# A minibinder against a helical face of NifQ

The site on NifQ poses a problem of mixed chemistry. Its helices and a connecting loop present charged side chains, tyrosine rings and small nonpolar groups close together, so a binder has to cover the greasy surface without leaving polar groups cut off from both water and a partner.

The target sequence is: MNTTLNESSDSRYSKLEMLKLEREVMVFLQGYAKNRYSKYVIAPHIAAMSLQMNHLYEAMGFKNRVQMGKYMKCHFPKLAELKPVDKLWKKFLYDSINRVAPFCFTCKDNSNCFACQLAG

The starting design, a helical minibinder of 71 residues, is: NLKAQVEKVLEEQGIAIMIQAMMELIEENKGDDESPEEFLDGMSEEEFEEFMRQNKERIMEIALEIVAEQQ

Predicted complex (target, then binder):
Amino acid sequence: MNTTLNESSDSRYSKLEMLKLEREVMVFLQGYAKNRYSKYVIAPHIAAMSLQMNHLYEAMGFKNRVQMGKYMKCHFPKLAELKPVDKLWKKFLYDSINRVAPFCFTCKDNSNCFACQLAG
Amino acid sequence: NLKAQVEKVLEEQGIAIMIQAMMELIEENKGDDESPEEFLDGMSEEEFEEFMRQNKERIMEIALEIVAEQQ
């Protein structure tokens, strides 16, 4: 165990930093919400789930990325049009706000980040 | 007071508490056979603004009740 292993963004995010990330993701999504339900219920929920270590579709309770994609197209159709086909939704959201997701960059190499390898 | 208490909740619990509070507010106000989405999107813009204005304190109270029940 050395300092390199402990420099992951997830392991070093303070509670206040996590809350800031959550709010930034929520506000970004709200700008693309198709209606009030998407804006005031769905967007905050996705923002909260985006902080978890697992894949976003798993955190949202979906079976796979296709279900996640349909959900996002349903609630944020204009945003779904902007997302690159092969970029994961969580990666896309955090890239759009110029932030790093809590665990997406905790891997020391690509062999330890299975989600990134599957996307690529 | 109420606003200060809610701000403390947000610092400790994040947005999840406010999501639950919003859903409970919707349930308090919607019709029994109406979905939350139908309720929110069925209002005119003026009606929605008035709904949110009239309920700003109520949603904060619900958030605090949720935190208290988790104790």
């Amino acid at each position: 165990m050395n300092t390199t292993l402990n420099e992951s963004s997830d392991s070093r995010y303070s509670k206040l930093e996590m809350l800031k990330l959550e709010r930034e993701v929520m506000v970004f999504l709200q700008g693309y919400a198709k209606n009030r339900y998407s804006k005031y219920v769905i967007a905050p929920h996705i923002a909260a789930m985006s902080l978890q270590m697992n894949h976003l579709y798993e955190a949202m309770g979906f079976k796979n990325r296709v279900q996640m994609g349909k959900y996002m197209k349903c609630h944020f159709p204009k945003l779904a049009e902007l997302k690159p086909v092969d970029k994961l939704w969580k990666k896309f959201l955090y890239d759009s706000i110029n932030r790093v997701a809590p665990f997406c960059f905790t891997c020391k190499d690509n062999s330890n980040c299975f989600a990134c390898q599957l996307a690529g | 007071n109420l606003k200060a208490q809610v701000e403390k909740v947000l610092e400790e619990q994040g947005i999840a508490i406010m999501i639950q509070a919003m859903m409970e507010l919707i349930e308090e106000n919607k019709g029994d056979d109406e979905s939350p989405e139908e309720f929110l999107d069925g209002m005119s813009e003026e009606e929605f603004e008035e709904f949110m204005r009239q309920n700003k304190e109520r949603i904060m109270e619900i958030a605090l009740e949720i935190v208290a029940e988790q104790q």

However plausible they look, all structures and binding effects here are computed, not measured. Each variant is made from the baseline, the best design so far, and compared with it.

## The patch around target R36

The first change is L40R, and the predicted verdict is a greatly impaired binder. Binder L40, in helix 3, lies against target R36 and Y37 and makes a backbone hydrogen bond to R36. With arginine there, the complex has no reliable pose. A likely reason is that a compact nonpolar contact has been exchanged for a positive charge next to the target's own arginine.

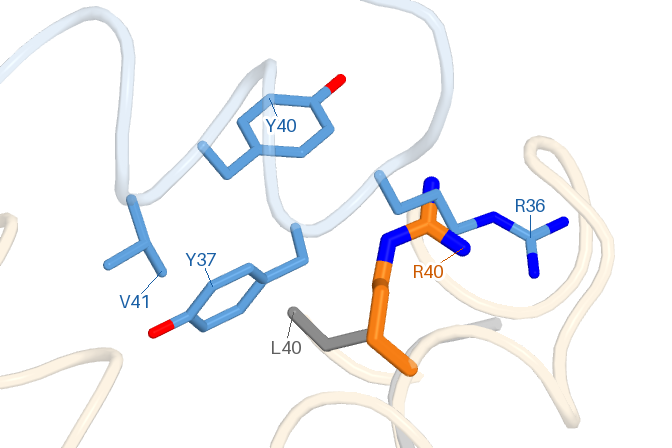
L40R laid onto the earlier design's pose, with the old side chain in gray, the new one in orange, and target R36, Y37, Y40 and V41 in blue. Throughout, dashed lines are the polar contacts of just the one model drawn; the text goes by what most predictions agree on, which may be fewer bonds.

If L40Y is introduced instead, the prediction is again severe impairment. The leucine's fit against target R36 and Y37 gives way to an uncertain placement of the binder. Tyrosine is neutral, so charge cannot be the whole explanation at this position; size and shape probably matter too.

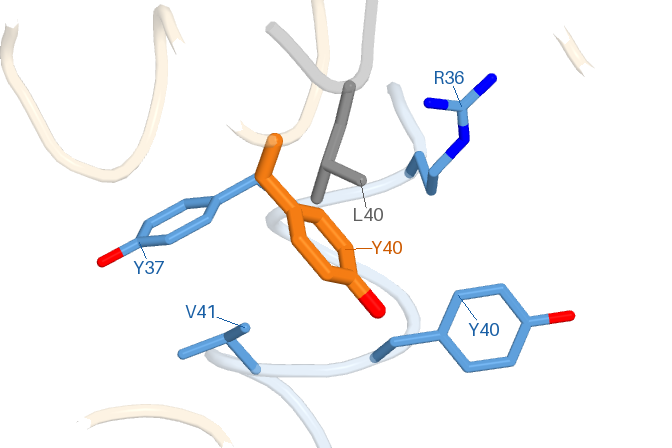
Binder change L40Y beside target R36, Y37, Y40 and V41.

Carrying E45I, the design is expected to bind more weakly than the baseline. Binder E45, in helix 4, forms a salt bridge with target R36. Isoleucine cannot pair with that charge, and no dependable pose emerges, which suggests that the arginine needs a charged partner as well as nonpolar cover. The starting design remains the baseline.

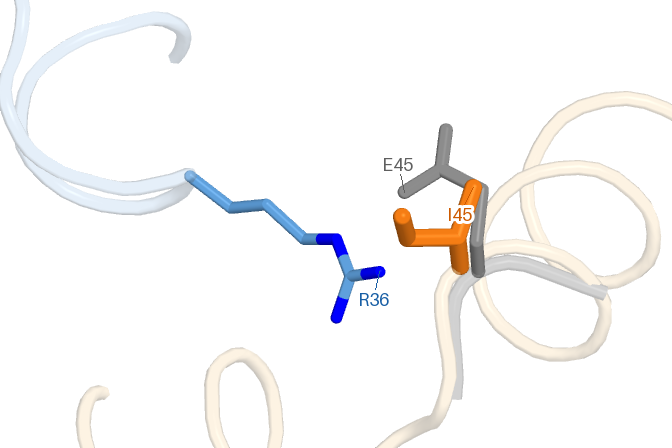
E45I laid onto the earlier design's pose, with target R36.

## Helix 2 at target P44, and the far stretch of helix 4

The prediction for I19A places it above the baseline. In helix 2, binder I19 rests on target P44 and H45, whereas alanine reaches only P44. Elsewhere, binder E12 trades a backbone hydrogen bond to target K15 for a salt bridge, and binder D41 loses its hydrogen bond to the backbone of target R36. A methyl group may let the helix settle more comfortably against the proline than a branched side chain does. I19A is carried forward.

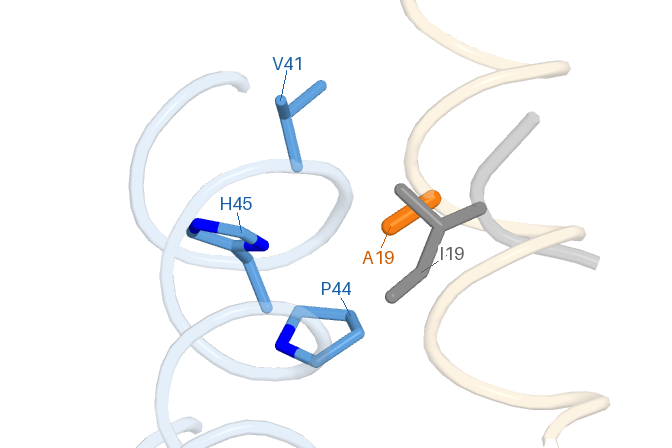
I19A facing target V41, P44 and H45.

In the I59K variant, the modelled association is much stronger than in the baseline. Neither residue at this helix 4 position makes lasting contact with the target, and the binder even loses the salt bridge from its E12 to target K15 and a contact between its M23 and target Y37. The contacts do not explain the gain, although an effect on the binder's own fold or charge is conceivable. I59K joins I19A in the baseline.

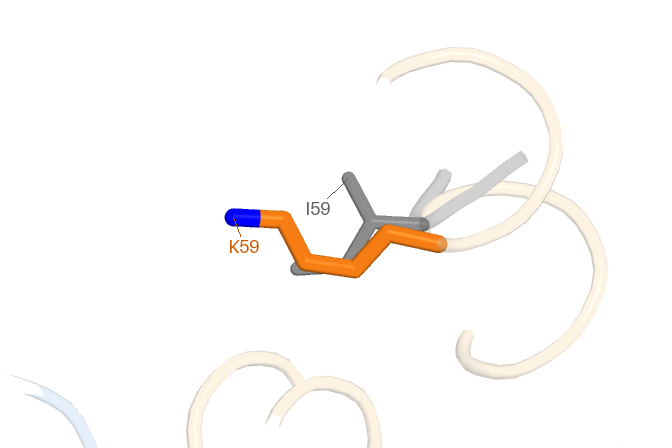
I59K, with no target residue near enough to be drawn.

For A68L, the computed effect on binding is neutral. Near the end of helix 4, neither alanine nor leucine engages the target steadily. Binder M23 regains its contact with target Y37 to no evident benefit, and the change is not kept.

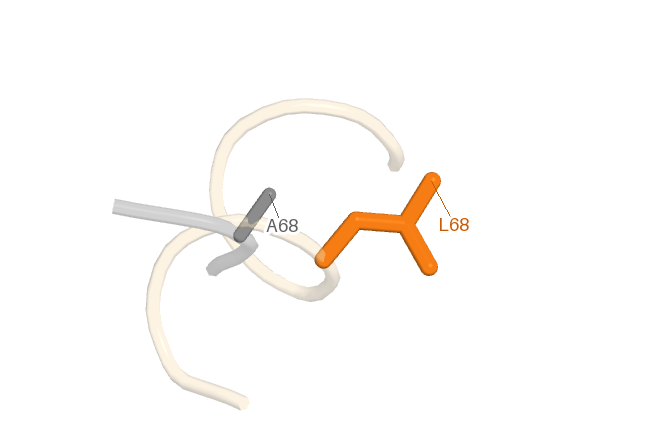
A68L, with no target residue within drawing range.

## Around target Y37 and Y40

The predicted verdict on L40K is a greatly impaired binder. Where binder L40 nestled against target R36 and Y37, lysine leaves no trustworthy pose. Its flexible hydrocarbon stem is apparently no substitute for leucine. Taken with arginine and tyrosine, this suggests that the position needs a compact nonpolar group and has little room for a longer one with a polar tip.

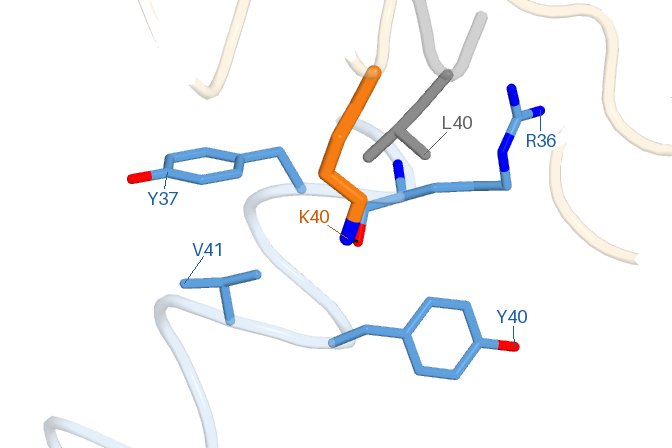
L40K among target R36, Y37, Y40 and V41.

If M23Q is introduced, binding is predicted to improve. Binder M23, in helix 2, only grazes target V41 in this baseline. Glutamine both lies against target Y37 and hydrogen-bonds to it. An amide on a side chain of similar length plausibly suits tyrosine, which offers a hydroxyl as well as a ring. The baseline becomes I19A/M23Q/I59K.

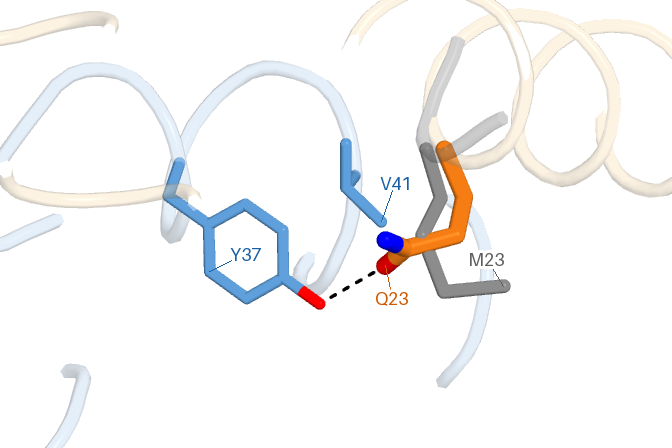
M23Q with target Y37 and V41.

Carrying F48E, the binder is expected to be weaker than the baseline. Binder F48, in helix 4, covers target R36 and Y40. Glutamate still touches both, adding a salt bridge to the arginine and a hydrogen bond to the tyrosine. However, target R36 loses its salt bridge with binder E45 and its backbone hydrogen bond with binder S44. Binder Q23 also shifts its packing from target Y37 to V41, and binder M52 meets target Y40. The new carboxylate seems to compete for an arginine that is already well served.

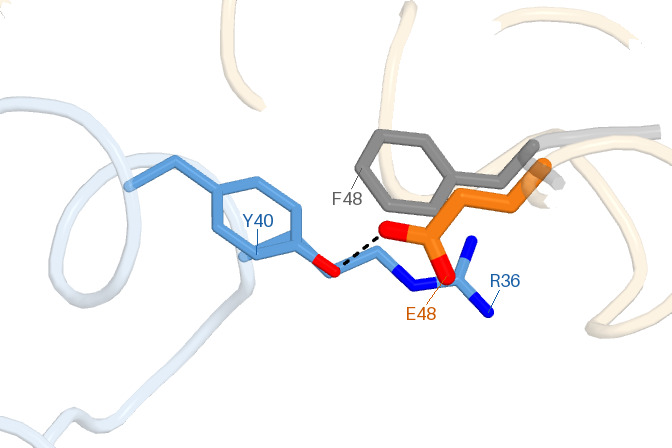
F48E against target R36 and Y40.

## The loop at target N35

The calculation places E37Y below the baseline. Binder E37, in helix 3, hydrogen-bonds to target N35 and leans on target N35 and Y37. The new tyrosine keeps that packing and reaches target H75, but gives up the hydrogen bond, while binder Q23 again moves its packing from target Y37 to V41. The bulky ring may disturb its neighbours more than the added contact repays.

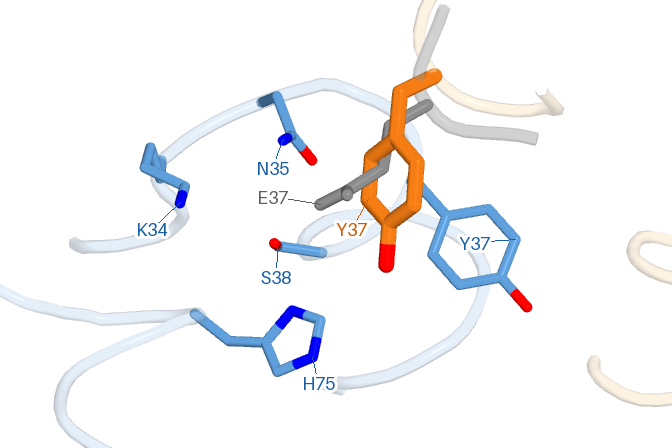
Binder change E37Y near target K34, N35, Y37, S38 and H75.

In the E37N variant, predicted binding is also weaker than in the baseline. The shorter asparagine retains the hydrogen bond to target N35 but no longer fits closely against target N35 and Y37. Keeping that bond is evidently not enough to match glutamate, which stays.

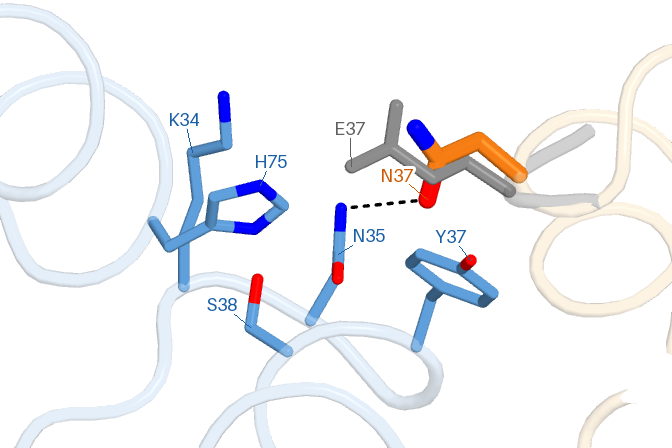
E37N near target K34, N35, Y37, S38 and H75.

## Helix 1 beside target L19 and R23

The computed effect of Q13F is unfavorable for binding. Binder Q13, in helix 1, rests against target L19. Phenylalanine might seem a natural partner for leucine, yet it finds no stable contact, and the backbone hydrogen bond between binder E12 and target R23 disappears. Added hydrophobic surface presumably helps only where the geometry brings it onto the target.

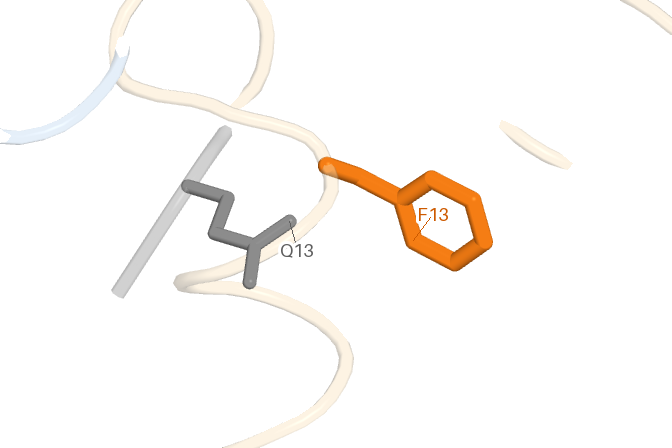
Q13F with the old binder laid onto the new pose and no target residue close enough to draw.

For E11A, the predicted verdict is an equivalent binder. Binder E11 just brushes target R23, and alanine just brushes target L19. The binder loses both the backbone hydrogen bond from its E12 to target R23 and the contact of its Q13 with target L19. These contacts therefore look dispensable, and their loss alone is unlikely to explain Q13F. The baseline is unchanged.

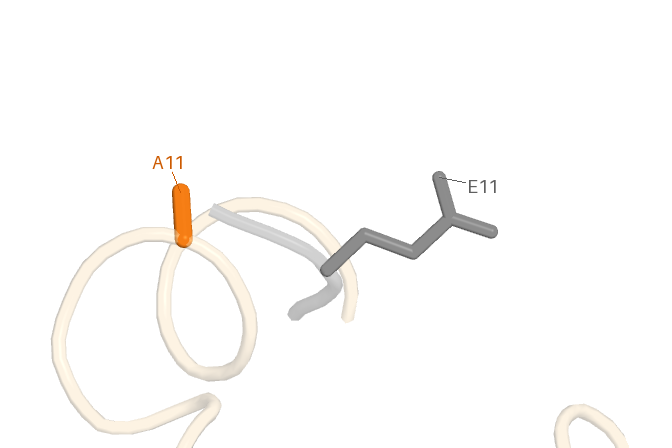
E11A with the old binder laid onto the new pose and no target residue in drawing range.

## Nonpolar contacts at target Y40 and M26

If F48Y is introduced, the expected result is a large impairment. Like binder F48, the tyrosine lies on target R36 and Y40, but the binder as a whole shifts. Binder M18 replaces A19 against target P44, and binder D41 contacts and hydrogen-bonds to target N35, while helix 1 lets go of target L19 and R23. The only addition is a hydroxyl, so the original pose probably cannot accommodate extra length or polarity at the ring's tip.

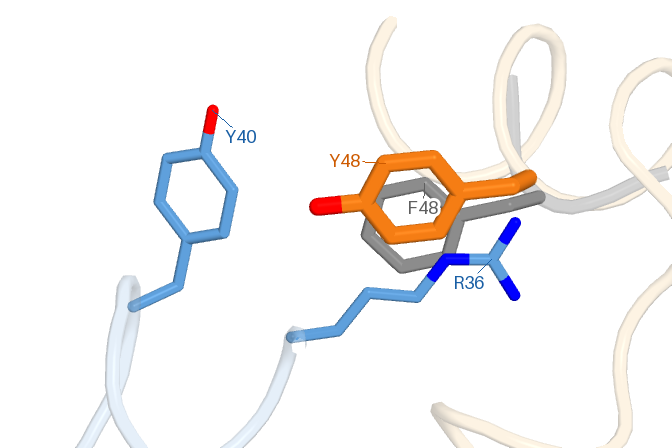
F48Y against target R36 and Y40.

Carrying I15V, the design is predicted to bind about as well as the baseline. Binder I15, in helix 2, touches target E22, R23, M26 and P44. Valine keeps all but R23 and makes a backbone hydrogen bond to target E22, while binder E12 and Q13 lose their links to target R23 and L19. A slightly smaller branched side chain seems adequate, but brings no advantage and is not adopted.

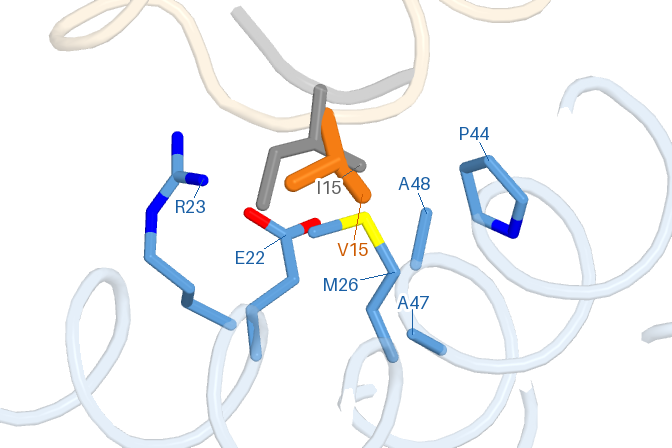
I15V with target E22, R23, M26, P44, A47 and A48.

## The binder's C-terminus and the target segment from N35 to Y40

The prediction puts Q70S level with the baseline. At the end of helix 4, neither glutamine nor serine has a persistent partner on the target, which fits the indifference to this polar exchange. Binder Q70 stays.

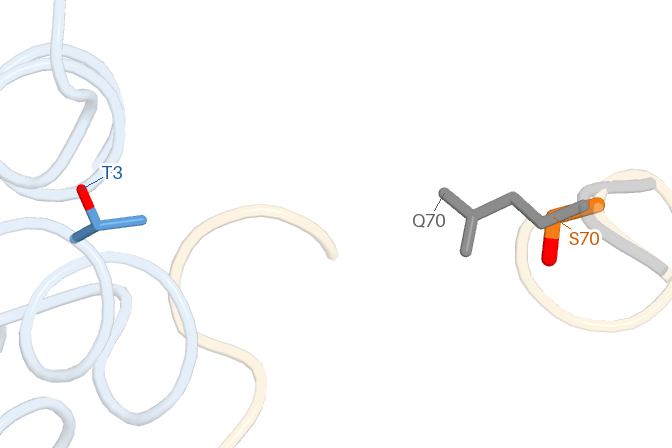
Q70S with target T3.

In the E37A variant, modelled binding is about as strong as in the baseline. Alanine gives up the hydrogen bond from binder E37 to target N35 and only skims target N35 and Y37. Neither the bond nor the close packing appears essential, so the missing bond alone is a poor explanation for E37Y. Alanine is not carried forward.

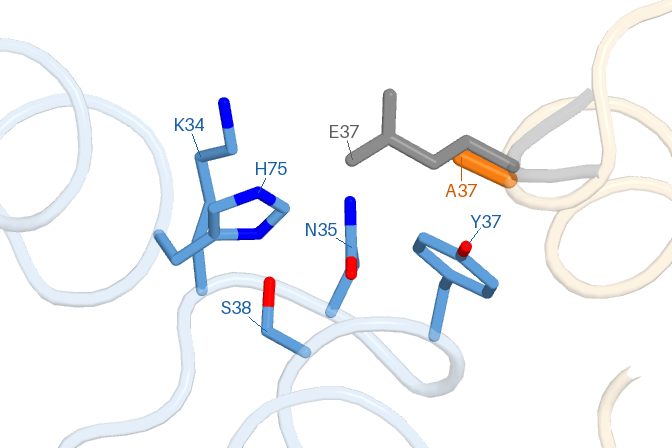
E37A near target K34, N35, Y37, S38 and H75.

The predicted effect of E37S is likewise neutral, and glutamate is retained. Serine keeps the hydrogen bond to target N35 and loses the packing against target N35 and Y37, just as asparagine does. The contacts thus do not explain why asparagine fares worse; what can be said is that the smallest replacements tried here are tolerated.

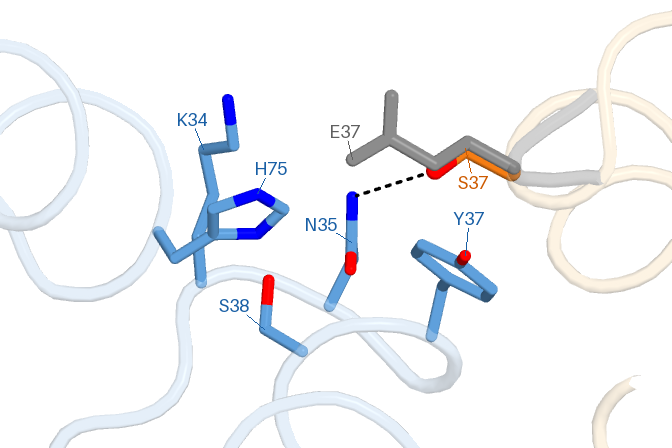
E37S near target K34, N35, Y37, S38 and H75.

For F48Q, the computed verdict is a greatly impaired binder. Glutamine touches and hydrogen-bonds to target R36 but abandons target Y40, which binder M52 now meets. The pose shifts, with some of the same consequences as in F48Y: binder M18 takes over from A19 at target P44, and helix 1 loses target L19 and R23. Every replacement tried for binder F48 adds polarity and fares worse, suggesting that the plain aromatic ring helps seat the binder.

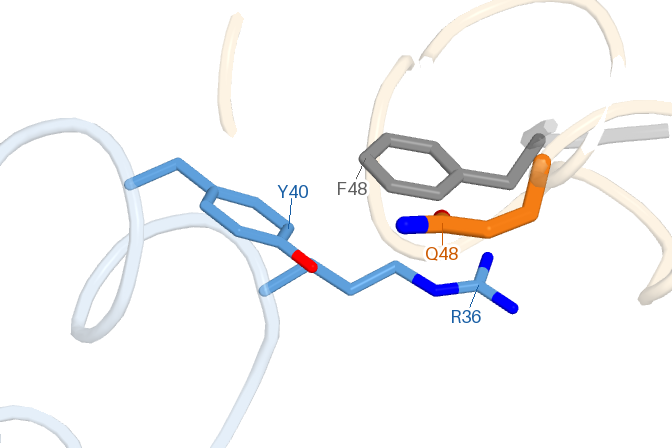
F48Q against target R36 and Y40.

## The whole interface

The best design overall is I19A/M23Q/I59K. It is predicted to bind far better than the starting design, and its interface is modelled with confidence.

Its sequence is: NLKAQVEKVLEEQGIAIMAQAMQELIEENKGDDESPEEFLDGMSEEEFEEFMRQNKERKMEIALEIVAEQQ

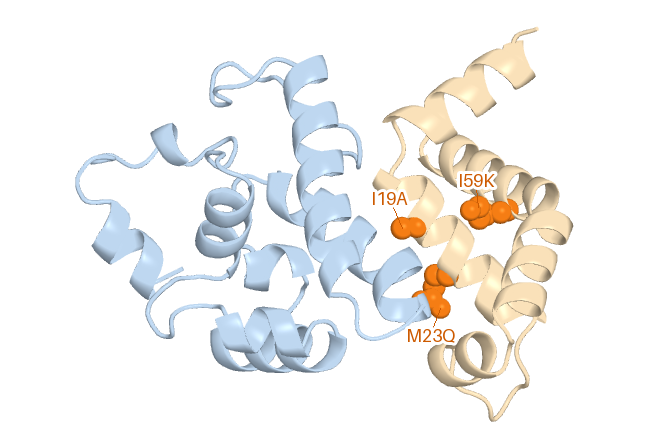
The final complex, with the target in pale blue, the binder in pale orange and the side chains changed by I19A/M23Q/I59K as orange spheres.

The predictions favor a binder organized around target R36, Y37 and Y40. On the binder, that means leucine at position 40, an unsubstituted phenyl ring at 48 and a carboxylate at 45, with backbone hydrogen bonds from L40, M43 and S44 helping to hold the target arginine. Along helix 2, they favor a small residue at 19 against target P44, glutamine at 23 to hydrogen-bond with target Y37, and a branched nonpolar residue at 15. They also strongly favor lysine over isoleucine at binder position 59, for reasons the contacts do not reveal.

The changes to avoid, on these predictions, are long basic or bulky aromatic side chains at binder position 40, polar groups at 48, loss of the acid at 45 and phenylalanine at 13. Binder position 37 accepts glutamate, alanine or serine but does worse with tyrosine or asparagine, and the changes tried at 11, 68 and 70 make little difference. A new hydrogen bond or salt bridge has to be weighed against the contacts it displaces, above all around target R36.